The target is ribonuclease VapC from Planctomycetota.

Target sequence: MAIVIDASATLSWLFGEDDPGEWIENHLQAGRLIAPSLWQLEVAHAVLKKERQRHLTRQQADSFLGLLDALPIEIVPPPLRTLQQIAVVARPHQLSAYDATYLDLVIRRQAELLTLDQNLRDAARRLGIPLIEKST

Starting nanobody, numbered sequentially along the chain: QVQLVESGGGLVQPGGRLRLSCAASGFTFSVLVMQWYRQSPGTERELVAAIIGDLSATDYGDSVKGRFTISRDNAKTTVYLEMNSLKPEDTATYYCSAYQRGRFYWGRGTQVTVSS

Here is the predicted structure of the unmutated complex.
Amino acid sequence: MAIVIDASATLSWLFGEDDPGEWIENHLQAGRLIAPSLWQLEVAHAVLKKERQRHLTRQQADSFLGLLDALPIEIVPPPLRTLQQIAVVARPHQLSAYDATYLDLVIRRQAELLTLDQNLRDAARRLGIPLIEKST
Amino acid sequence: QVQLVESGGGLVQPGGRLRLSCAASGFTFSVLVMQWYRQSPGTERELVAAIIGDLSATDYGDSVKGRFTISRDNAKTTVYLEMNSLKPEDTATYYCSAYQRGRFYWGRGTQVTVSS
């Protein structure tokens, strides 16, 4: 079964404050992680923001972008006529179009969801979508 | 406390090979991101190679792609840089770096000189 990972989980793992890395890393090893193309923009934005804030040098930001590009995550392109479907997913859960893109992929692929975003987690619970939990 | 110790530098002829090692110790948590940088006098420090996690991904600076390989031991305490087809422009001080929880840690560096 595939697992949809979002930017929140990815960035928490990459920049981690506690020891979250082991439980996320196990799913990376299993090769079951997928994400929409939106994920690429979101992780790039976050890294570039840290560079603008001088938390990373340009060289350090380039290194993190290269590593993110190399992660074993399957990028799934959007289906044809995706805009109306995004709205169908977003409206009942009061999600942004960005969050709805992730939820739509979960539904289409009958996937599990790996996210730290509370709005996505709440929507997944309402729909009975399996959430990946910390396994300590 | 936290310590990164590079080894394996030296003098080598063009076309030769070297293997650098970086031993990491004193970290409270697993170190996910390890990197090699290099610097020649009068230049900015440049990324050579990076590795994240046990089995996740590697990346390389453009000037070393296909010639250098980064790897990590099973215990995750040592990272290696295999350098093949060395050129005079690879001459630099090579630094090991670790990123953990918003901080970068650096070793003292090891000199690599590629010269006839």

All structures and binding effects described here are computed predictions, and none has been measured.

## Design 1

The starting nanobody is the first reference. Its Leu32 rests on target Trp13, Tyr99 on Phe15 and Phe64, and Phe104 on Leu56, Gln60 and Phe64, while Arg101 skims Phe15 through Asp18. Is Leu32→Val/Tyr99→Leu/Arg101→Tyr/Phe104→Asn a gain, a loss or a wash?

Prediction: A large loss. The model cannot place this variant reliably. Removing two aromatic rings from around target Phe64 is a plausible cause, but the four substitutions cannot be judged separately.

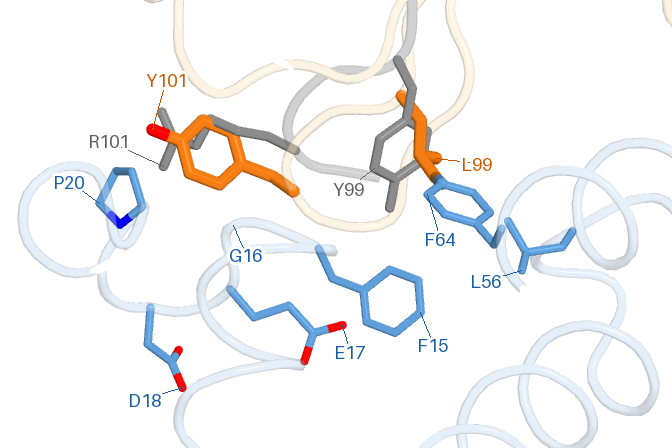
Arg101→Tyr and Tyr99→Leu near target Phe15, Glu17 and Phe64, with old side chains gray, new ones orange and target residues blue. These views use one predicted model apiece and draw its polar contacts as dashes; the description keeps to bonds found in a majority of the models.

## Design 2

Binder Ala57, in CDR2, lies against target Ala70 and Leu71. Would Ala57→Tyr disrupt binding?

Prediction: Yes, severely. No dependable binding arrangement emerges. Alanine's methyl group sits close to the target helix, and a tyrosine ring probably needs more room than this spot offers.

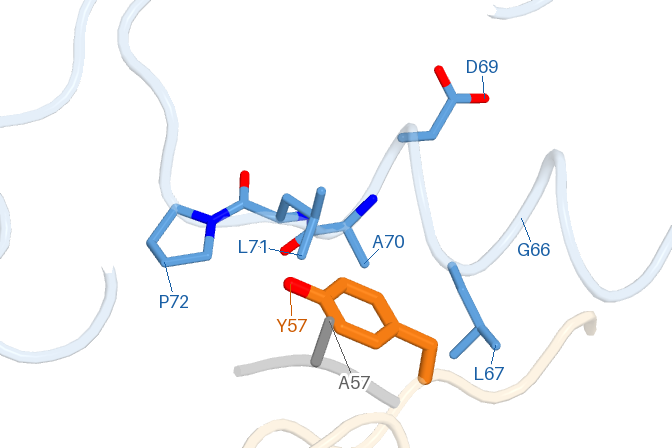
Ala57→Tyr, laid onto the earlier design's pose, beside target Leu67, Ala70 and Leu71.

## Design 3

Binder Ile52 packs against target Trp13 and Leu67. With Ile52→Ser, is binding tightened or loosened?

Prediction: Loosened, by the look of it. The variant's placement is uncertain. Small, polar serine presumably cannot cover these hydrophobic side chains as isoleucine does.

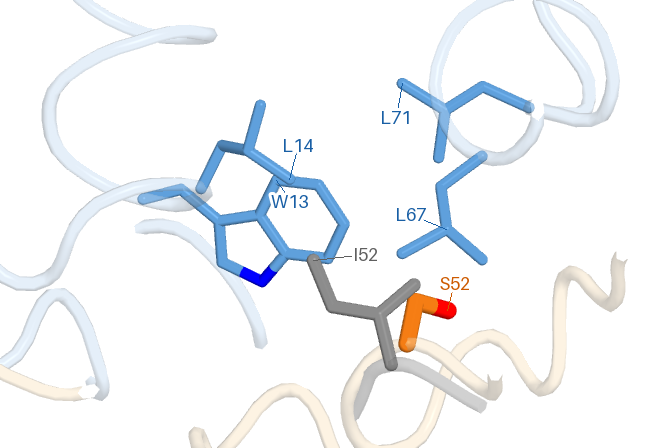
Ile52→Ser with target Trp13, Leu14, Leu67 and Leu71.

## Design 4

Binder Asp54 makes a backbone hydrogen bond to target Glu25, which leaves two negative side chains close together. Is the Asp54→Ser variant a poorer binder than the reference?

Prediction: No, it is a better binder, and becomes the reference. Ser54 keeps the backbone bond and adds hydrogen bonds to target Glu25 and Gln29. Elsewhere, binder Phe29 reaches target Pro20, and binder Leu55 meets Leu28. The likely benefit is that a repelling carboxylate gives way to a hydroxyl able to donate a hydrogen bond.

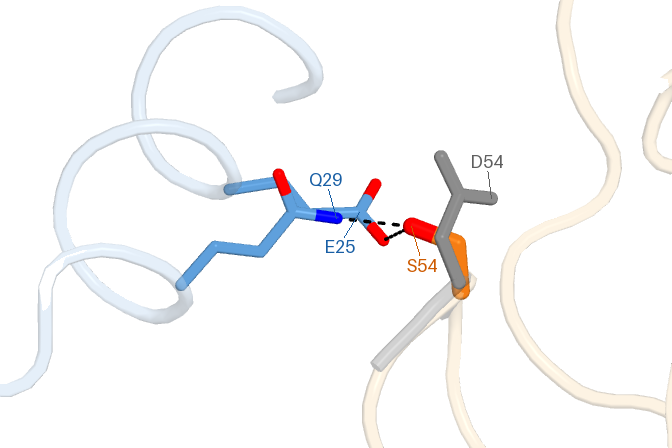
Asp54→Ser with target Glu25 and Gln29.

## Design 5

Binder Ser30 touches target Glu22 and bonds to it through the backbone. Gly53 brushes target Glu25, Ser54 bonds to Glu25 and Gln29, and Asp59 lies on Gly66. What is the binding verdict on Ser30→Ala/Gly53→Asp/Ser54→Leu/Asp59→Gly?

Prediction: Unfavorable, with much weaker binding. The complex is too uncertain to read contacts from. Leu54 lacks serine's hydroxyl and Asp53 brings negative charge back near target Glu25, so either could contribute, though neither is isolated here.

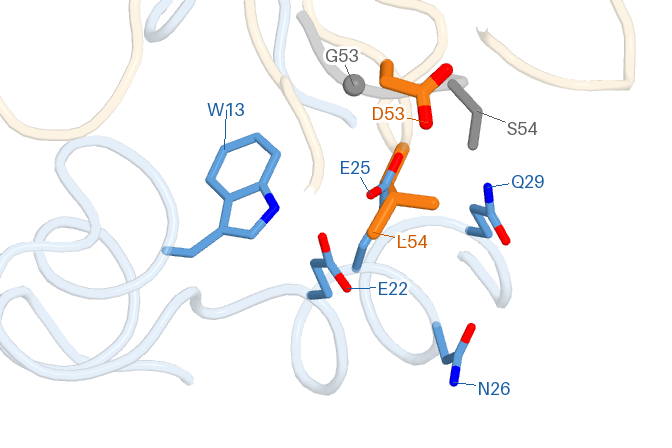
Ser54→Leu and Gly53→Asp, superimposed on the earlier design's pose, near target Glu22, Glu25 and Gln29.

## Design 6

Binder Gly53 and Gly102 only graze target Glu25 and Phe15, respectively. Tyr99 covers target Phe15 and Phe64, and Phe104 covers Leu56, Gln60 and Phe64. Can Gly53→Tyr/Tyr99→Ala/Gly102→Asn/Phe104→Ile be regarded as beneficial?

Prediction: No, it is highly detrimental. The model finds no convincing way to dock it. As in design 1, both rings at binder positions 99 and 104 are gone, which suggests that they matter, although the glycine substitutions may also hurt.

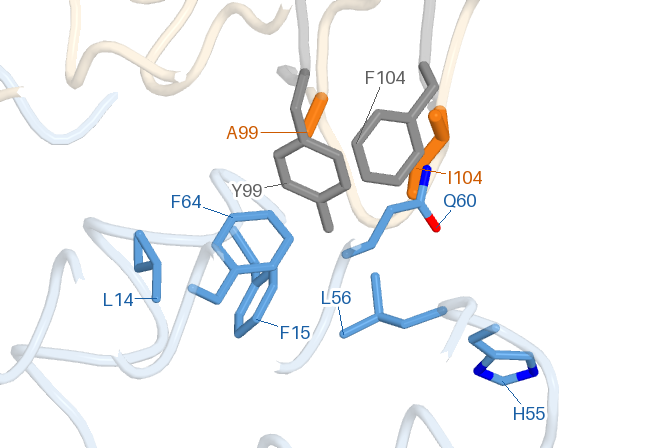
Phe104→Ile and Tyr99→Ala with target Phe15, Leu56, Gln60 and Phe64.

## Design 7

Binder Leu32, in CDR1, contacts target Trp13. A quick check on Leu32→Pro: gain, loss or wash?

Prediction: A large gain, making this the new reference. Pro32 stays on target Trp13 and also meets Gly16. Binder Val33 picks up target Leu14, while in the framework Tyr37 hydrogen-bonds to Gln60 and Leu47 makes a backbone bond to Gln59. The contacts of binder Phe29 with Pro20 and Leu55 with Leu28 lapse, as does the bond from Ser54 to Gln29.

Proline's compact ring suits the flat face of a tryptophan and restricts the backbone. It may steady CDR1 and let the whole nanobody seat differently.

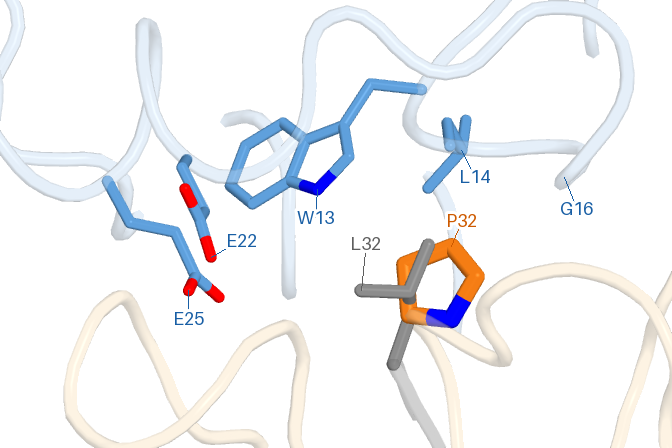
Leu32→Pro with target Trp13, Leu14 and Gly16.

## Design 8

Binder Ile52 packs against target Trp13, Leu14 and Leu67, and Phe104 against Leu56 and Gln60. Ile51 and Thr58 skim target Leu67, with Thr58 also near Ala70. Would Ile51→Val/Ile52→Pro/Thr58→Ala/Phe104→Trp disrupt binding?

Prediction: Yes, greatly. Trp104 adds hydrogen bonds to target Gln60 and the His55 backbone, and reaches Phe64. However, Pro52 and binder Val33 both miss target Leu14, Ser56 leaves Trp13, and Ala57 leaves Leu71. Proline may distort the strand leading into CDR2, outweighing the added contacts, but no single substitution can be blamed.

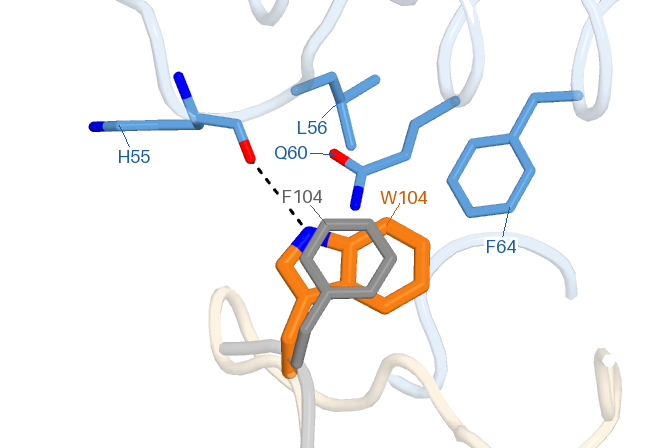
Phe104→Trp with target His55, Leu56, Gln60 and Phe64.

## Design 9

Binder Ala57 still sits against target Ala70 and Leu71. Does Ala57→Ile tighten or loosen binding?

Prediction: It appears to loosen it. Ile57 touches the same residues, and binder Leu55 gains target Leu28 and Gln29, but Pro32 loses Gly16 and Ser56 loses Trp13. The extra bulk seems to nudge the binder out of position. Together with design 2, this suggests that position 57 needs to stay small.

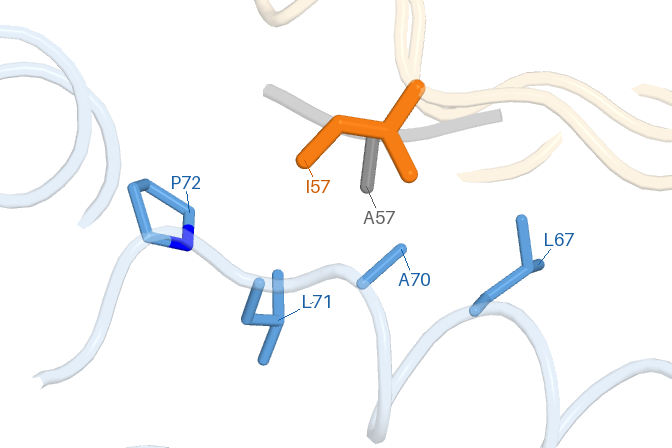
Ala57→Ile with target Leu67, Ala70, Leu71 and Pro72.

## Design 10

Binder Arg103, in CDR3, has no lasting contact with the target. Does Arg103→Glu make a poorer binder than the reference?

Prediction: No, an equivalent one, and the reference stays. Glu103 does not engage the target either, which probably explains why even a charge reversal matters so little.

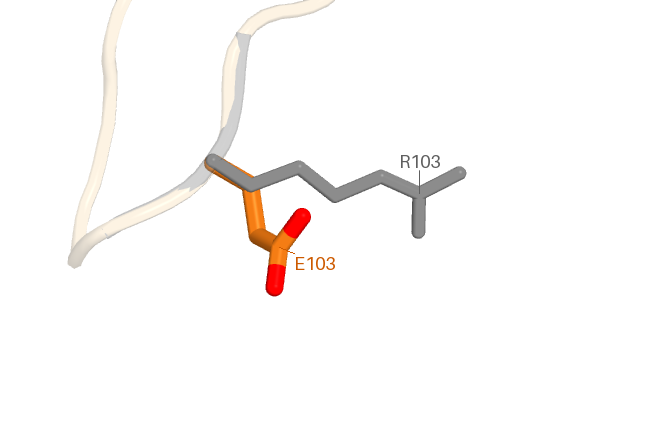
Arg103→Glu, with no target residue near enough to be drawn.

## Design 11

Binder Asp59 rests on target Gly66 and Leu67. What is the verdict on Asp59→Val?

Prediction: Indifferent, with no real change, so Asp59 is kept. Val59 touches the same residues, although the hydrogen bond from binder Tyr37 to target Gln60 disappears. This spot seems to need only modest packing, which either side chain can supply.

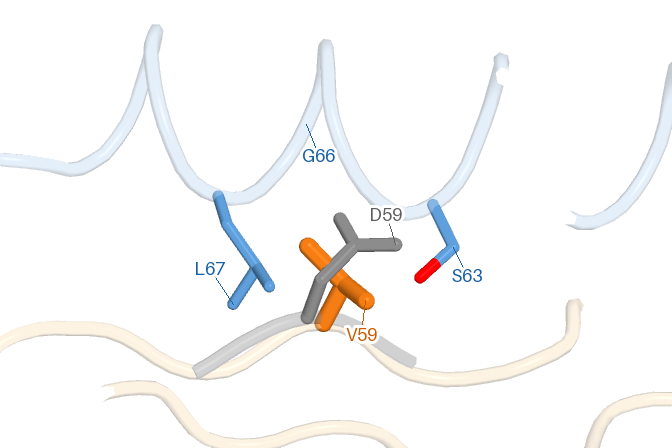
Asp59→Val with target Ser63, Gly66 and Leu67.

## Design 12

Binder Tyr99 lies among target Phe15, Leu56 and Phe64. Is Tyr99→Thr beneficial for engaging the target?

Prediction: No, it is strongly detrimental. Thr99 still touches both phenylalanines but no longer reaches Leu56. Binder Arg101 and Gly102 form backbone bonds with target Gly16 and Phe15, while the framework loses the Tyr37 bond to Gln60 and the Arg45 and Leu47 contacts noted with Gln59, a backbone bond and side-chain packing respectively. Threonine is probably too small to fill this hydrophobic site, consistent with the results for leucine and alanine in designs 1 and 6.

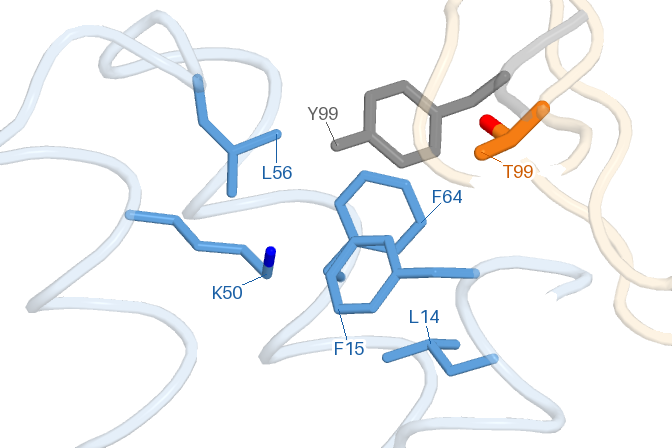
Tyr99→Thr with target Leu14, Phe15, Leu56 and Phe64.

## Design 13

Binder Pro32 fits against target Trp13 and Gly16. Is Pro32→Tyr a gain, a loss or a wash?

Prediction: A loss. Tyr32 keeps target Trp13 and trades Gly16 for Gly21, hydrogen-bonding to its backbone. The new bond apparently does not make up for proline's close fit or rigidity, advantages that the original leucine may also have lacked.

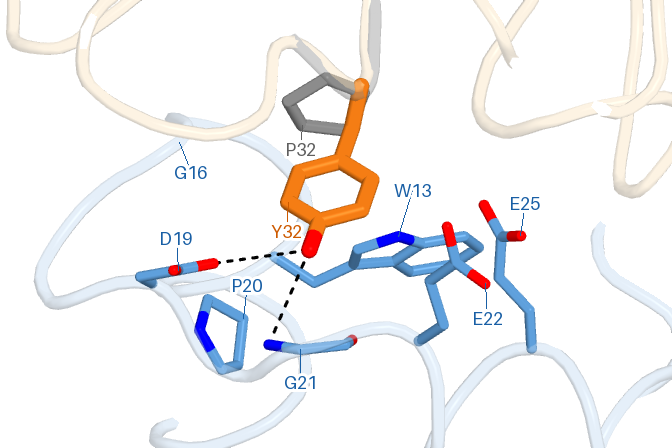
Pro32→Tyr with target Trp13, Gly16 and Gly21.

## Design 14

Binder Gly53 makes only glancing contact with target Trp13 and Glu25. Would Gly53→Asp interfere with binding?

Prediction: Yes, binding is badly disrupted. Asp53 finds no steady partner. Binder Pro32 shifts from target Gly16 to Leu14, and the framework bonds from Tyr37 to Gln60 and Arg45 to Gln59 vanish. Direct contacts do not explain so large an effect, but repulsion from nearby target Glu25 is plausible, as with the original Asp54.

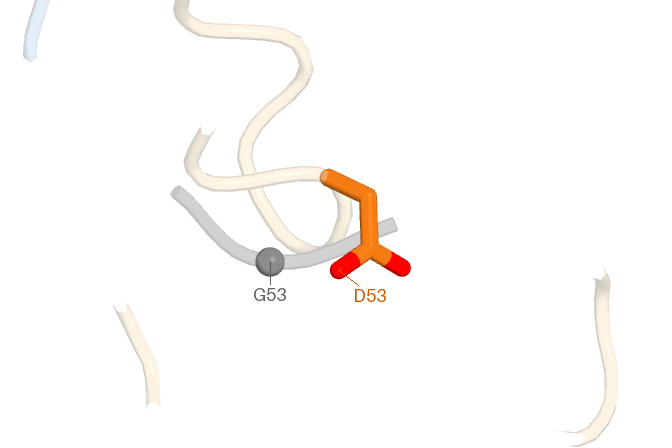
Gly53→Asp, with the old binder laid onto the new pose and no target residue close enough to draw.

## Design 15

Binder Arg101 shares a backbone-to-backbone hydrogen bond with target Phe15. With Arg101→Lys, is binding tightened or loosened?

Prediction: Seemingly neither, and Arg101 stays. Lys101 makes the same bond. A main-chain interaction and a preserved positive charge presumably leave the target little to distinguish.

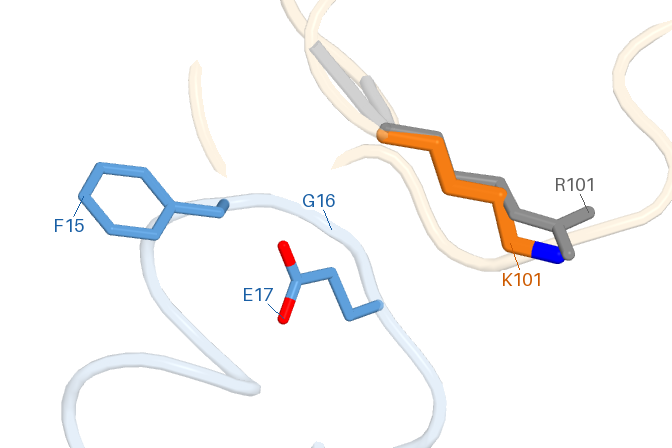
Arg101→Lys with target Phe15, Gly16 and Glu17.

## Design 16

Binder Leu55 just brushes target Gln29. Is the Leu55→Phe variant a poorer binder than the reference?

Prediction: No, it binds about equally, and the substitution is not carried forward. Phe55 merely grazes target Glu25 instead. At this edge of the interface, the ring seems to find little hydrophobic surface to cover.

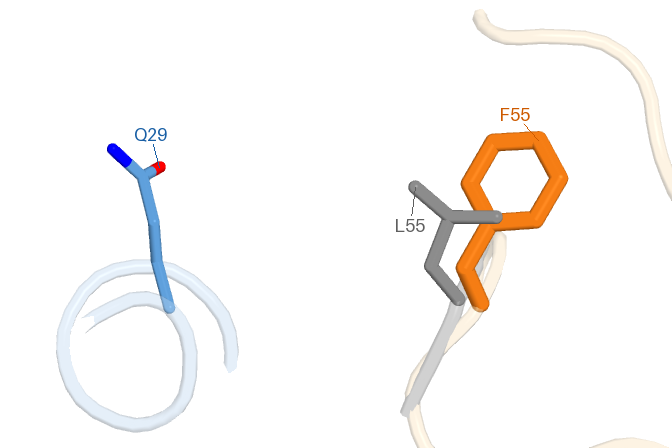
Leu55→Phe beside target Gln29.

## Design 17

Binder Gly53 skims target Trp13 and Glu25, and Ser56 rests on Trp13. Tyr99 contacts target Phe15, Leu56 and Phe64, while Gly102 scarcely reaches Phe15. What is the binding verdict on Gly53→Pro/Ser56→Gly/Tyr99→Phe/Gly102→Phe?

Prediction: Favorable, with stronger binding, and this becomes the reference. Phe102 spreads across target Phe15, Glu17, Lys50, His55 and Leu56, while Phe99 packs against Leu14, Phe15 and Phe64. Pro53 and Gly56 make no lasting contact. In CDR1, Phe29 regains target Pro20, and Ser30 touches Glu22 and bonds to Glu25. Binder Pro32 loses Gly16, and Val33 and Ile52 lose Leu14.

The added ring at 102 is an appealing explanation, since it covers surface that glycine cannot, but the credit belongs to the set. The tolerance of Pro53 also suggests that the trouble with Asp53 is not simply the loss of glycine.

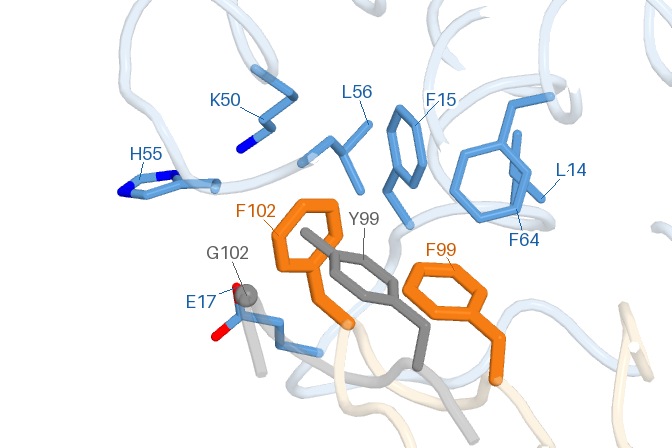
Tyr99→Phe and Gly102→Phe with target Leu14, Phe15, Lys50, His55, Leu56 and Phe64.

## Design 18

Binder Ser54 bonds to target Glu25 and, through the backbone, Gln29. Phe99 packs against target Leu14, Phe15 and Phe64. Ile51 grazes Leu67, and Arg101 lies loosely along Phe15, Gly16, Asp18 and Pro20. Can Ile51→Pro/Ser54→Glu/Phe99→Leu/Arg101→Glu be considered beneficial?

Prediction: No, it is very detrimental. The model settles on no trustworthy complex. The new glutamates would sit near target Glu25 and Asp18, position 99 loses its ring, and proline may disturb a strand. Any of these could contribute.

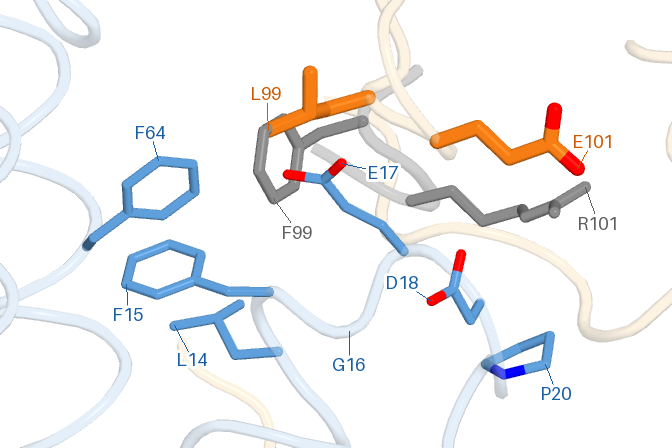
Phe99→Leu and Arg101→Glu, laid onto the earlier design's pose, near target Phe15, Glu17, Asp18 and Phe64.

## What the target asks of a binder

Design 17 is the best overall, with a confidently modelled interface and far better predicted binding than the start. It carries Leu32→Pro/Gly53→Pro/Asp54→Ser/Ser56→Gly/Tyr99→Phe/Gly102→Phe.

Final sequence: QVQLVESGGGLVQPGGRLRLSCAASGFTFSVPVMQWYRQSPGTERELVAAIIPSLGATDYGDSVKGRFTISRDNAKTTVYLEMNSLKPEDTATYYCSAFQRFRFYWGRGTQVTVSS

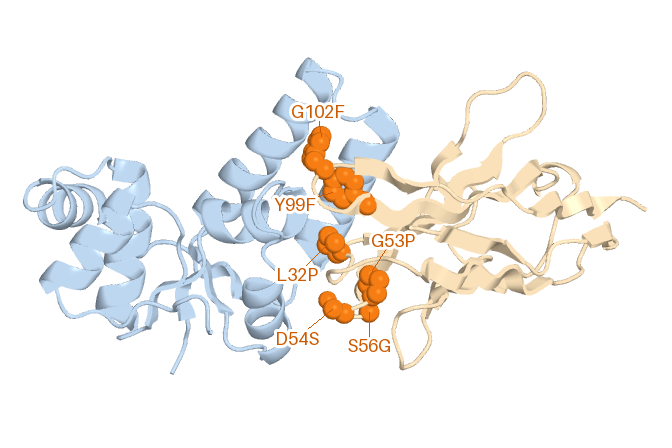
The whole final complex, with the target pale blue, the binder pale orange and side chains that differ from the start as orange spheres.

The predictions favor a hydrophobic core against target Trp13, Leu14, Phe15, Leu56, Phe64 and Leu67. On the binder, that means compact proline at 32, isoleucine at 52 and an aromatic ring at 99, supported by Val33 and Ala50. Phenylalanines at 102 and 104 extend this surface, though neither is tested alone.

Around the core, the predictions favor neutral hydrogen-bond donors facing target Glu25, as Ser30 and Ser54 provide, and a small alanine at 57. Framework Tyr37, Arg45 and Leu47 complete the modelled interface at target Gln59 and Gln60. Binder positions 55, 59, 101 and 103 tolerate the single substitutions tried, without predicted gain.

The changes to avoid are negative charge at 53 or 54, bulk at 57, tyrosine in place of Pro32, and small polar side chains at 52 or 99. An added hydrogen bond is not expected to help if it comes at the cost of the core's fit.